Biochemist: The target is a STAS/SEC14 domain-containing protein from Xanthocytophaga, possibly just one domain of it: MKILEEKFVNIDYDAASATLIQTWLGFISSENFRSAIDKTVDISREKNVRAIISDTSQLSIVRREDTEYAASVMPELIQNGLKKMAFVLSENAFAQMSVKNFSTQTREKVEENELVKHFTSMELATKWINSVS

The starting minibinder is: QSIREKFKDSFRKEARELAETDDLEDAKEQAELMVSYMSAYGLADEEIEDEFQKAIDEGFTEESIERLIERVQ

Predicted complex (target, then binder):
């Protein structure tokens, strides 16, 4: 089910797995990035979101302040039912460091070492999200 | 492979994204972020300038890239 379709992001929801899939595309302004984060929170209030797959394979670089904004909504996502968040990594080191900043900032706000994991493919991320535990 | 080498390997791809960014303020912000990340992870100013100059020489140049090289100094 398509939730959002923009030049900079696609957001899809799979009700069967209660999974939200974010596909990030290129360089994204702070306004657009934060709007997509706000939309993710809105969906978590309306639907069962137990997992997020964040596909950053085509992501460019994100401001540290914007990854901090994204990290700041993690407590609410967890309160609304989030159990797992998988990143599909880019080969682009700038994008990889942006994801690392988010992960570090999230760890500062929530003590959940098993919440966020990184993968090299959508297939691996999906398998982990769907695993029983 | 060290993080320094990963940034250098990735630079060309990110510079292409920069050259394709239509909005000049977005392009400036993107270039500033590239410099900030490279500097924070151990590239010297001269190394960063060399990477931008290589991109300019290979035709990935935008006017904003040249202005941003000046900011590193």
């Amino acid at each position: 089910m398509k939730i959002l379709e923009e030049k900079f992001v696609n957001i899809d929801y799979d009700a069967a797995s209660a999974t939200l899939i974010q596909t990030w595309l290129g360089f994204i302004s702070s306004e657009n990035f934060r709007s997509a984060i706000d939309k993710t929170v809105d969906i978590s209030r309306e639907k069962n979101v137990r997992a997020i797959i964040s596909d950053t394979s085509q992501l460019s670089i994100v401001r540290r302040e914007d990854t901090e904004y994204a990290a700041s909504v993690m407590p609410e996502l967890i309160q609304n039912g989030l159990k797992k968040m998988a990143f599909v990594l880019s080969e682009n080191a700038f994008a990889q460091m942006s994801v690392k900043n988010f992960s570090t900032q999230t760890r500062e706000k929530v003590e959940e070492n098993e919440l966020v994991k990184h993968f090299t493919s959508m297939e691996l991320a999906t398998k982990w999200i769907n695993s029983v535990s | 492979q060290s993080i320094r080498e990963k940034f250098k390997d990735s630079f060309r791809k990110e510079a292409r994204e920069l050259a394709e960014t239509d909005d000049l303020e977005d392009a400036k912000e993107q270039a500033e972020l590239m410099v900030s990340y490279m500097s924070a992870y151990g590239l010297a100013d001269e190394e960063i300038e060399d990477e931008f100059q290589k991109a300019i020489d290979e035709g990935f140049t935008e006017e904003s890239i040249e202005r941003l090289i000046e900011r590193v100094q």

Where do they meet?

Structural biologist: The binder's first two helices cover a hydrophobic patch formed by the target's F27 and I61, in loops, and A93, F94 and M97, in a helix. Polar target residues, including S60, R63, R64, N92 and Q96, border it. The structures and effects I describe are a model's predictions, likely but not verified by measurement.

Biochemist: Each swap is made in the parent, the best binder so far. What does S10→G do?

Structural biologist: It is predicted to destabilize the complex severely. In helix 1, S10 rests against target N92, A93 and F94 and hydrogen-bonds to the A93 backbone. With glycine, no reliable binding mode emerges, perhaps because it removes that side chain and loosens the helix.

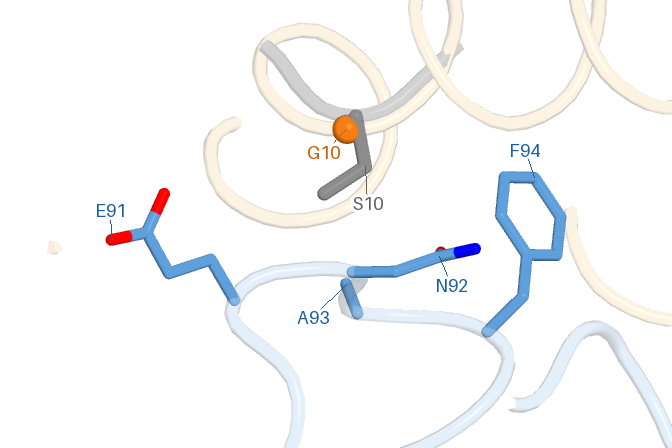
S10→G near target N92, A93 and F94, with the old side chain gray, the new one orange and target residues blue. Only one of the repeated predictions is pictured each time, with dashes for its possible hydrogen bonds; only those that persist from model to model count as bonds in the text.

Biochemist: And F7→H?

Structural biologist: Predicted affinity decreases sharply. F7 lies over target A93, F94 and M97, a surface that probably suits polar histidine poorly, though the variant's placement is uncertain.

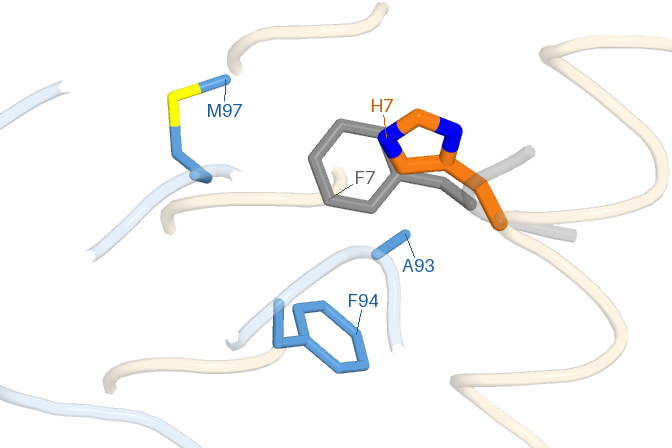
F7→H beside target A93, F94 and M97.

Biochemist: What about D26→N, Q30→I and M34→R together?

Structural biologist: Predicted binding is greatly reduced. In helix 2, D26 and Q30 touch target F27, Q30 hydrogen-bonds to target S60, and M34 meets target F94. Burying arginine could be costly, but with three swaps and no trustworthy structure, I can't assign blame.

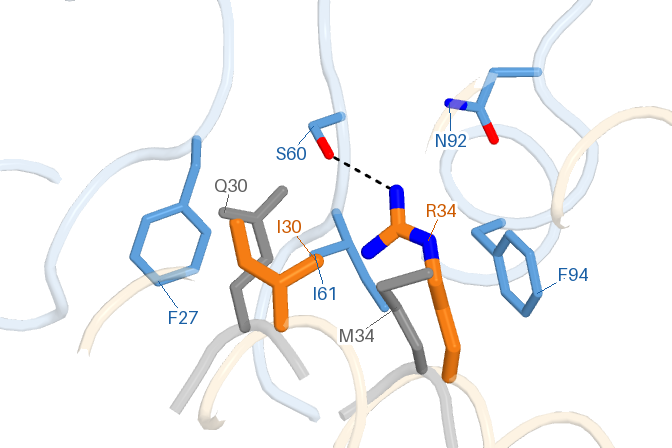
M34→R and Q30→I near target F27, S60, I61 and F94.

Biochemist: How does Y37→L fare?

Structural biologist: It is predicted to bind more weakly. Y37, on helix 2, contacts target I61, F94 and M97 and hydrogen-bonds to the target's N101 and V62 backbone. Branched leucine may fit that space poorly, although the model cannot place this variant with confidence.

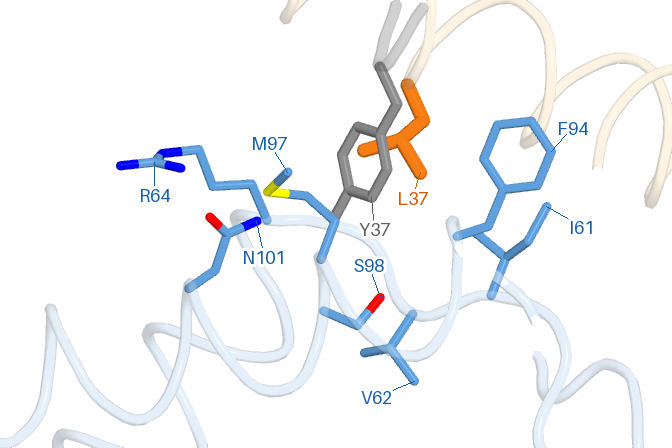
Y37→L among target I61, F94, M97 and N101.

Biochemist: What happens with E14→L?

Structural biologist: Predicted binding is essentially unchanged, so the parent stays. On helix 1, E14 hydrogen-bonds to target S60, N92 and the I61 backbone, whereas leucine simply leans on N92 and F94. Those bonds seem dispensable, or the nonpolar contact compensates.

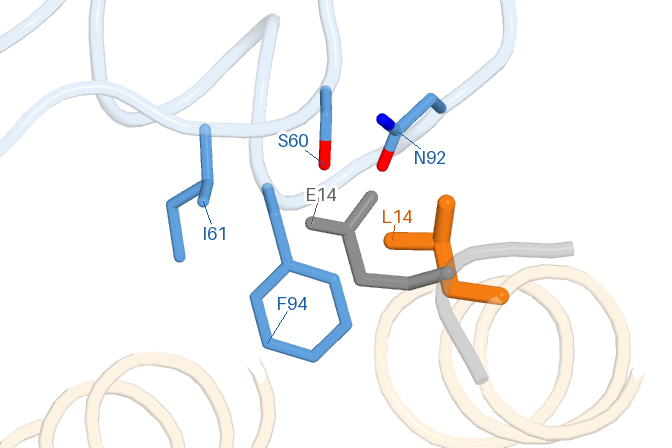
E14→L near target S60, I61, N92 and F94.

Biochemist: And Y37→M?

Structural biologist: Predicted affinity increases greatly, making this the new parent. Methionine gives up tyrosine's hydrogen bonds but keeps its contacts with target I61, F94 and M97, and binder M34 now reaches I61 too. Since leucine is also hydrophobic, I infer that methionine's flexible, unbranched shape is what fits.

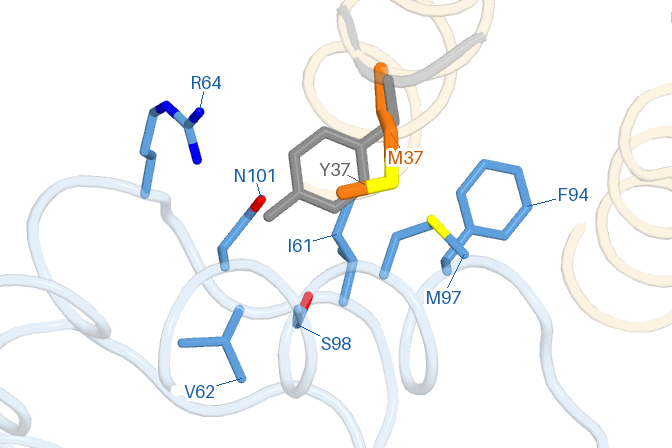
Y37→M among target I61, F94, M97 and N101.

Biochemist: What of F7→L with A40→E?

Structural biologist: The pair is predicted to improve binding, and both carry forward. L7 still covers target A93 and F94 but loses M97. On helix 2, where A40 has no lasting contact, E40 forms a salt bridge with target R64. That bridge could explain the gain, but neither swap appears alone.

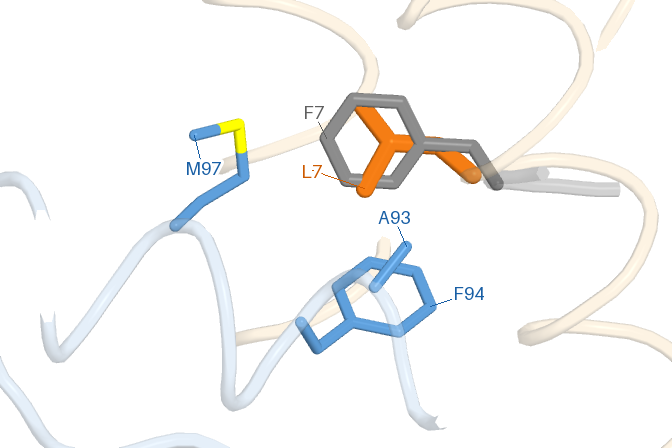
F7→L beside target A93, F94 and M97.

Biochemist: What does Q30→E do?

Structural biologist: Predicted affinity holds steady. Glutamate keeps the contact with target F27 and restores a hydrogen bond to target S60 that this parent lacks. Such a bond may gain little over bonding to water.

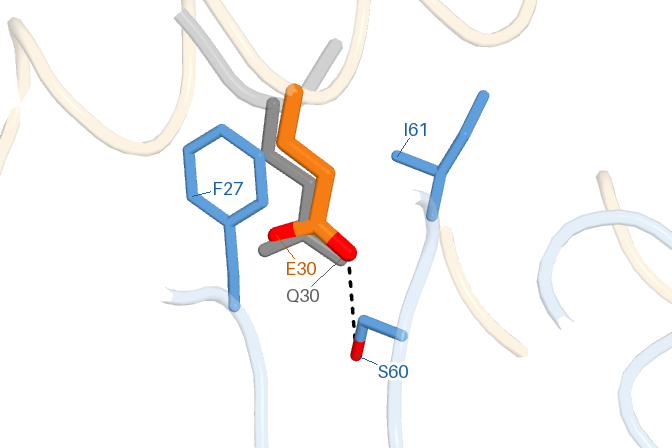
Q30→E near target F27, S60 and I61.

Biochemist: And Q30→E with Y41→F?

Structural biologist: Predicted binding is unchanged, and neither is kept. E30 behaves as before, while F41, on helix 2, lies against target M97 just as tyrosine does. The hydroxyl appears unnecessary.

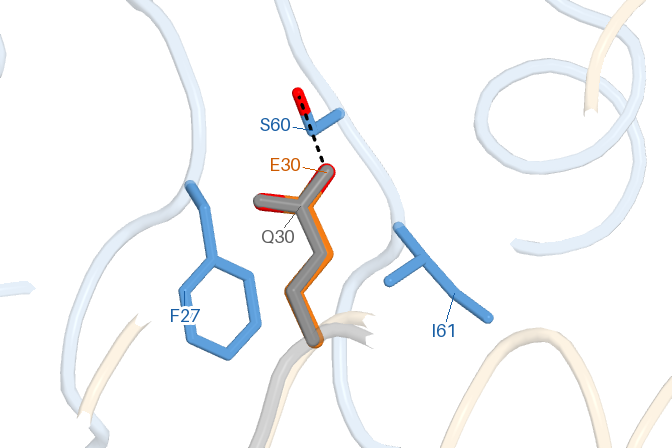
Q30→E beside target F27, S60 and I61.

Biochemist: How about L7→Q?

Structural biologist: It is predicted to impair binding severely. Leucine covers target A93 and F94, while glutamine leaves the docking unresolved. Together with histidine, this suggests position 7 needs a nonpolar side chain.

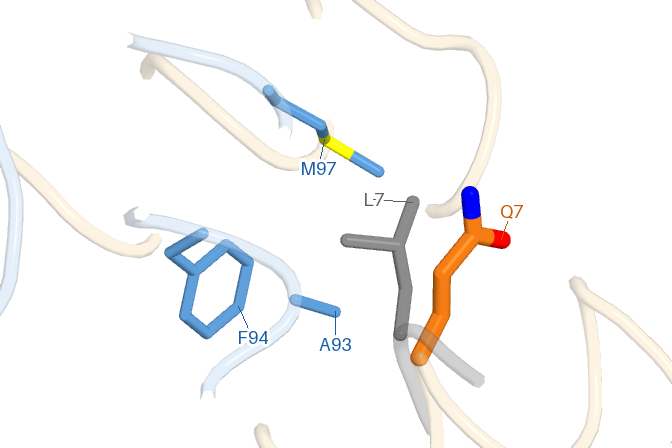
L7→Q beside target A93, F94 and M97.

Biochemist: What about K6→R and R67→A?

Structural biologist: Predicted affinity stays about level. On helix 1, K6 only grazes target A93, and arginine adds a hydrogen bond to target Q96, with no evident benefit. Position 67, on helix 4, makes no persistent contact either way.

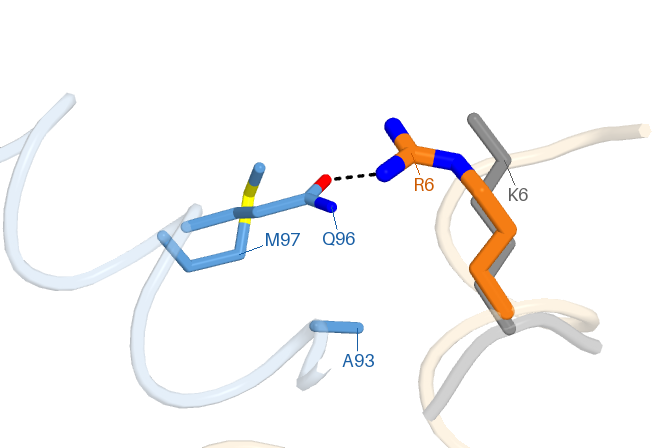
K6→R near target A93, Q96 and M97.

Biochemist: And K6→R with M34→K?

Structural biologist: That variant is predicted to bind far more weakly. R6 again bonds to target Q96. K34 retains methionine's contacts with target I61 and F94, and both it and binder Q30 bond to target S60. With K6→R tolerated in the previous pair, I suspect the cost is a charge on the hydrophobic patch.

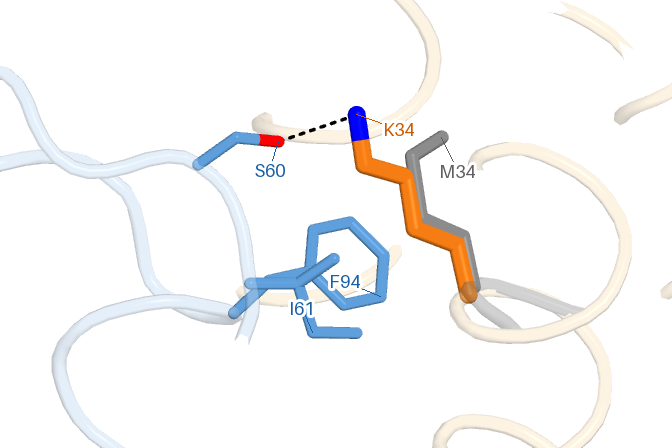
M34→K near target S60, I61 and F94.

Biochemist: What does S36→E do?

Structural biologist: Predicted binding is about the same. Although position 36 is on helix 2, neither side chain consistently reaches the target.

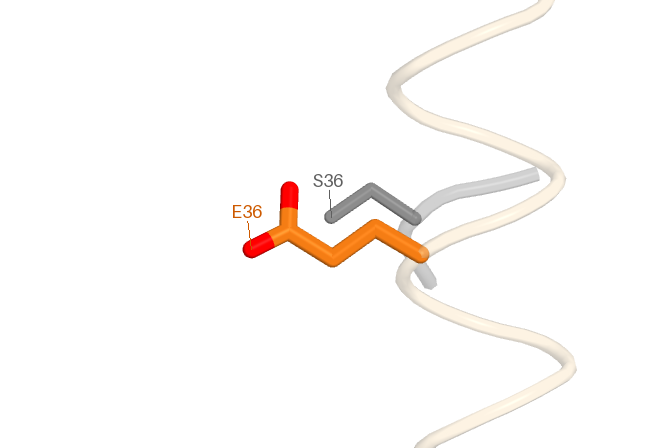
S36→E, with no target residue close enough to draw.

Biochemist: What about K6→E, L7→D and M37→Q?

Structural biologist: Together they are predicted to destabilize the complex greatly, and no dependable arrangement emerges. K6 is peripheral, but L7 and M37 both cover target F94. Making them polar plausibly undermines the hydrophobic core, though the individual effects can't be separated.

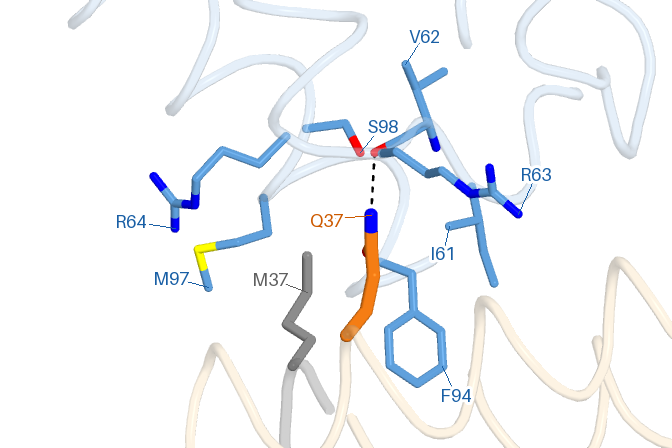
M37→Q among target I61, F94 and M97.

Biochemist: And I3→M, E14→Q and Y41→R?

Structural biologist: Predicted affinity decreases. M3 and R41 still touch target M97, but R41 brings positive charge near target K100. Q14 keeps the bond to target N92 and loses the one to S60, while binder M34 slips off target I61. Repulsion or poorer packing could each contribute.

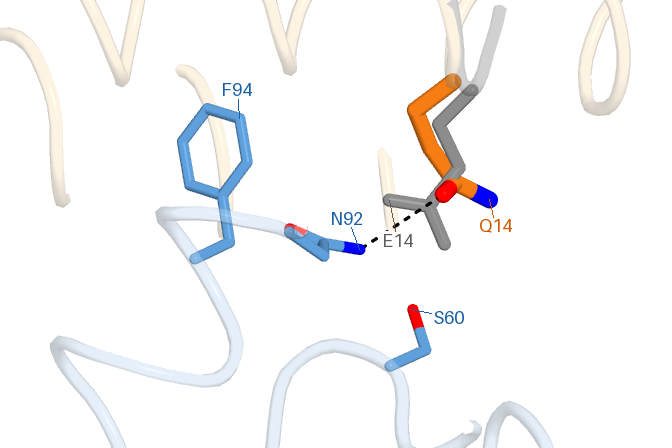
E14→Q near target S60, N92 and F94.

Biochemist: How do Q30→E, Y41→F and K54→R fare together?

Structural biologist: They are predicted to stabilize the complex, and all three enter the parent. E30 and F41 maintain the contacts with target F27 and M97, respectively. Those two swaps were neutral without K54→R, yet position 54, on helix 3, has no stable target contact. The contacts don't explain this gain.

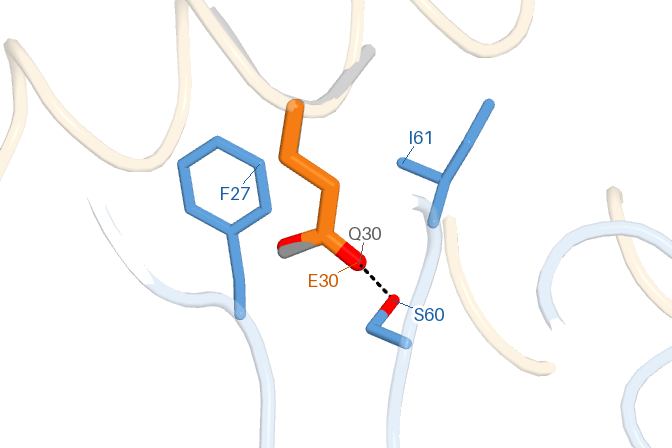
Q30→E near target F27, S60 and I61.

Biochemist: What about K6→R with R12→K?

Structural biologist: Predicted binding is effectively unchanged. Arginine turns K6's glancing contact with target A93 and Q96 into a hydrogen bond to Q96, again without apparent reward. Position 12 stays out of the interface.

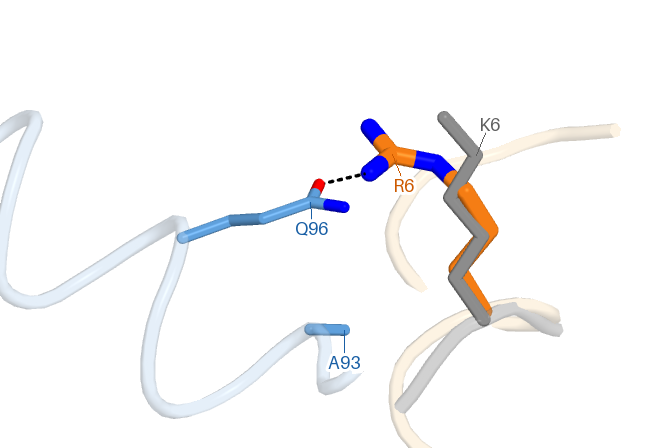
K6→R near target A93 and Q96.

Biochemist: And K6→R with S36→E?

Structural biologist: This pair is predicted to impair binding. R6 makes its usual bond to target Q96, and E36 engages nothing steadily. Both swaps appear in earlier neutral variants, and the contacts leave the loss unexplained.

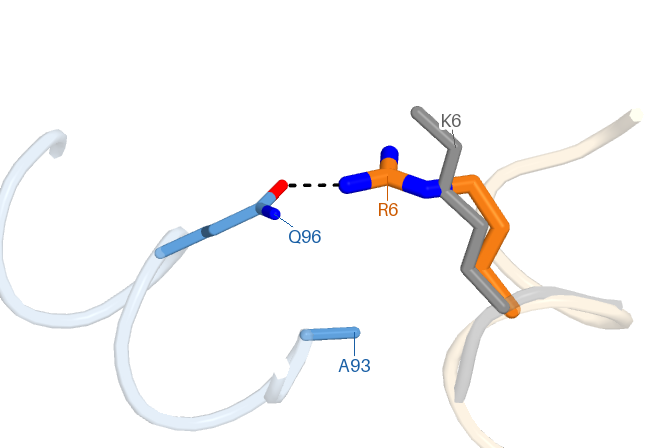
K6→R beside target A93 and Q96.

Biochemist: What does S10→Y do?

Structural biologist: Predicted binding is drastically reduced. Tyrosine trades serine's bond to the target's A93 backbone for one to the E91 backbone, lying against E91, N92 and F94. Binder E14 also stops packing against N92. The ring probably crowds a spot sized for serine.

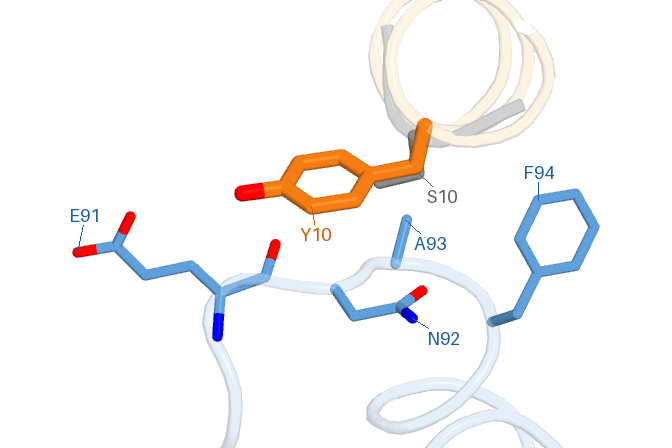
S10→Y near target E91, N92, A93 and F94.

Biochemist: Which design comes out best overall?

Structural biologist: It carries F7→L, Q30→E, Y37→M, A40→E, Y41→F and K54→R. It is predicted to bind much more tightly than the start, with a confidently modelled interface: QSIREKLKDSFRKEARELAETDDLEDAKEEAELMVSMMSEFGLADEEIEDEFQRAIDEGFTEESIERLIERVQ

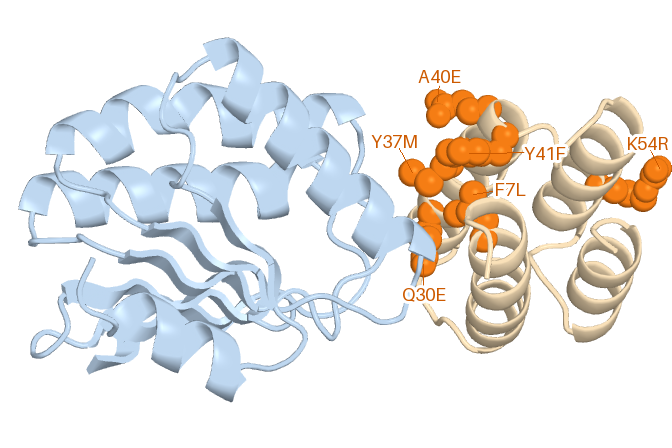
The final complex, with the target pale blue, the binder pale orange and side chains that differ from the start as orange spheres.

Biochemist: So what does this target want from a binder?

Structural biologist: The predictions favor a nonpolar cover over target I61, A93, F94 and M97, supplied by binder I3, L7, F11, L33, M34, M37, M38 and F41. Methionine at 37 is the clearest gain, surpassing tyrosine and leucine. Position 10 favors serine, small yet able to bond to the target's A93 backbone.

At the rim, binder D26, E29, E30 and L33 surround target F27, and glutamates at 29 and 40 pair with target R63 and R64. Extra hydrogen bonds from positions 6 and 30 bring no clear predicted benefit, and position 14 tolerates leucine.

The predictions argue against polar residues at 7, and glycine or a bulky ring at 10. Less certainly, since those swaps come in combinations, they disfavor positive charge at 34 or 41 and a polar side chain at 37.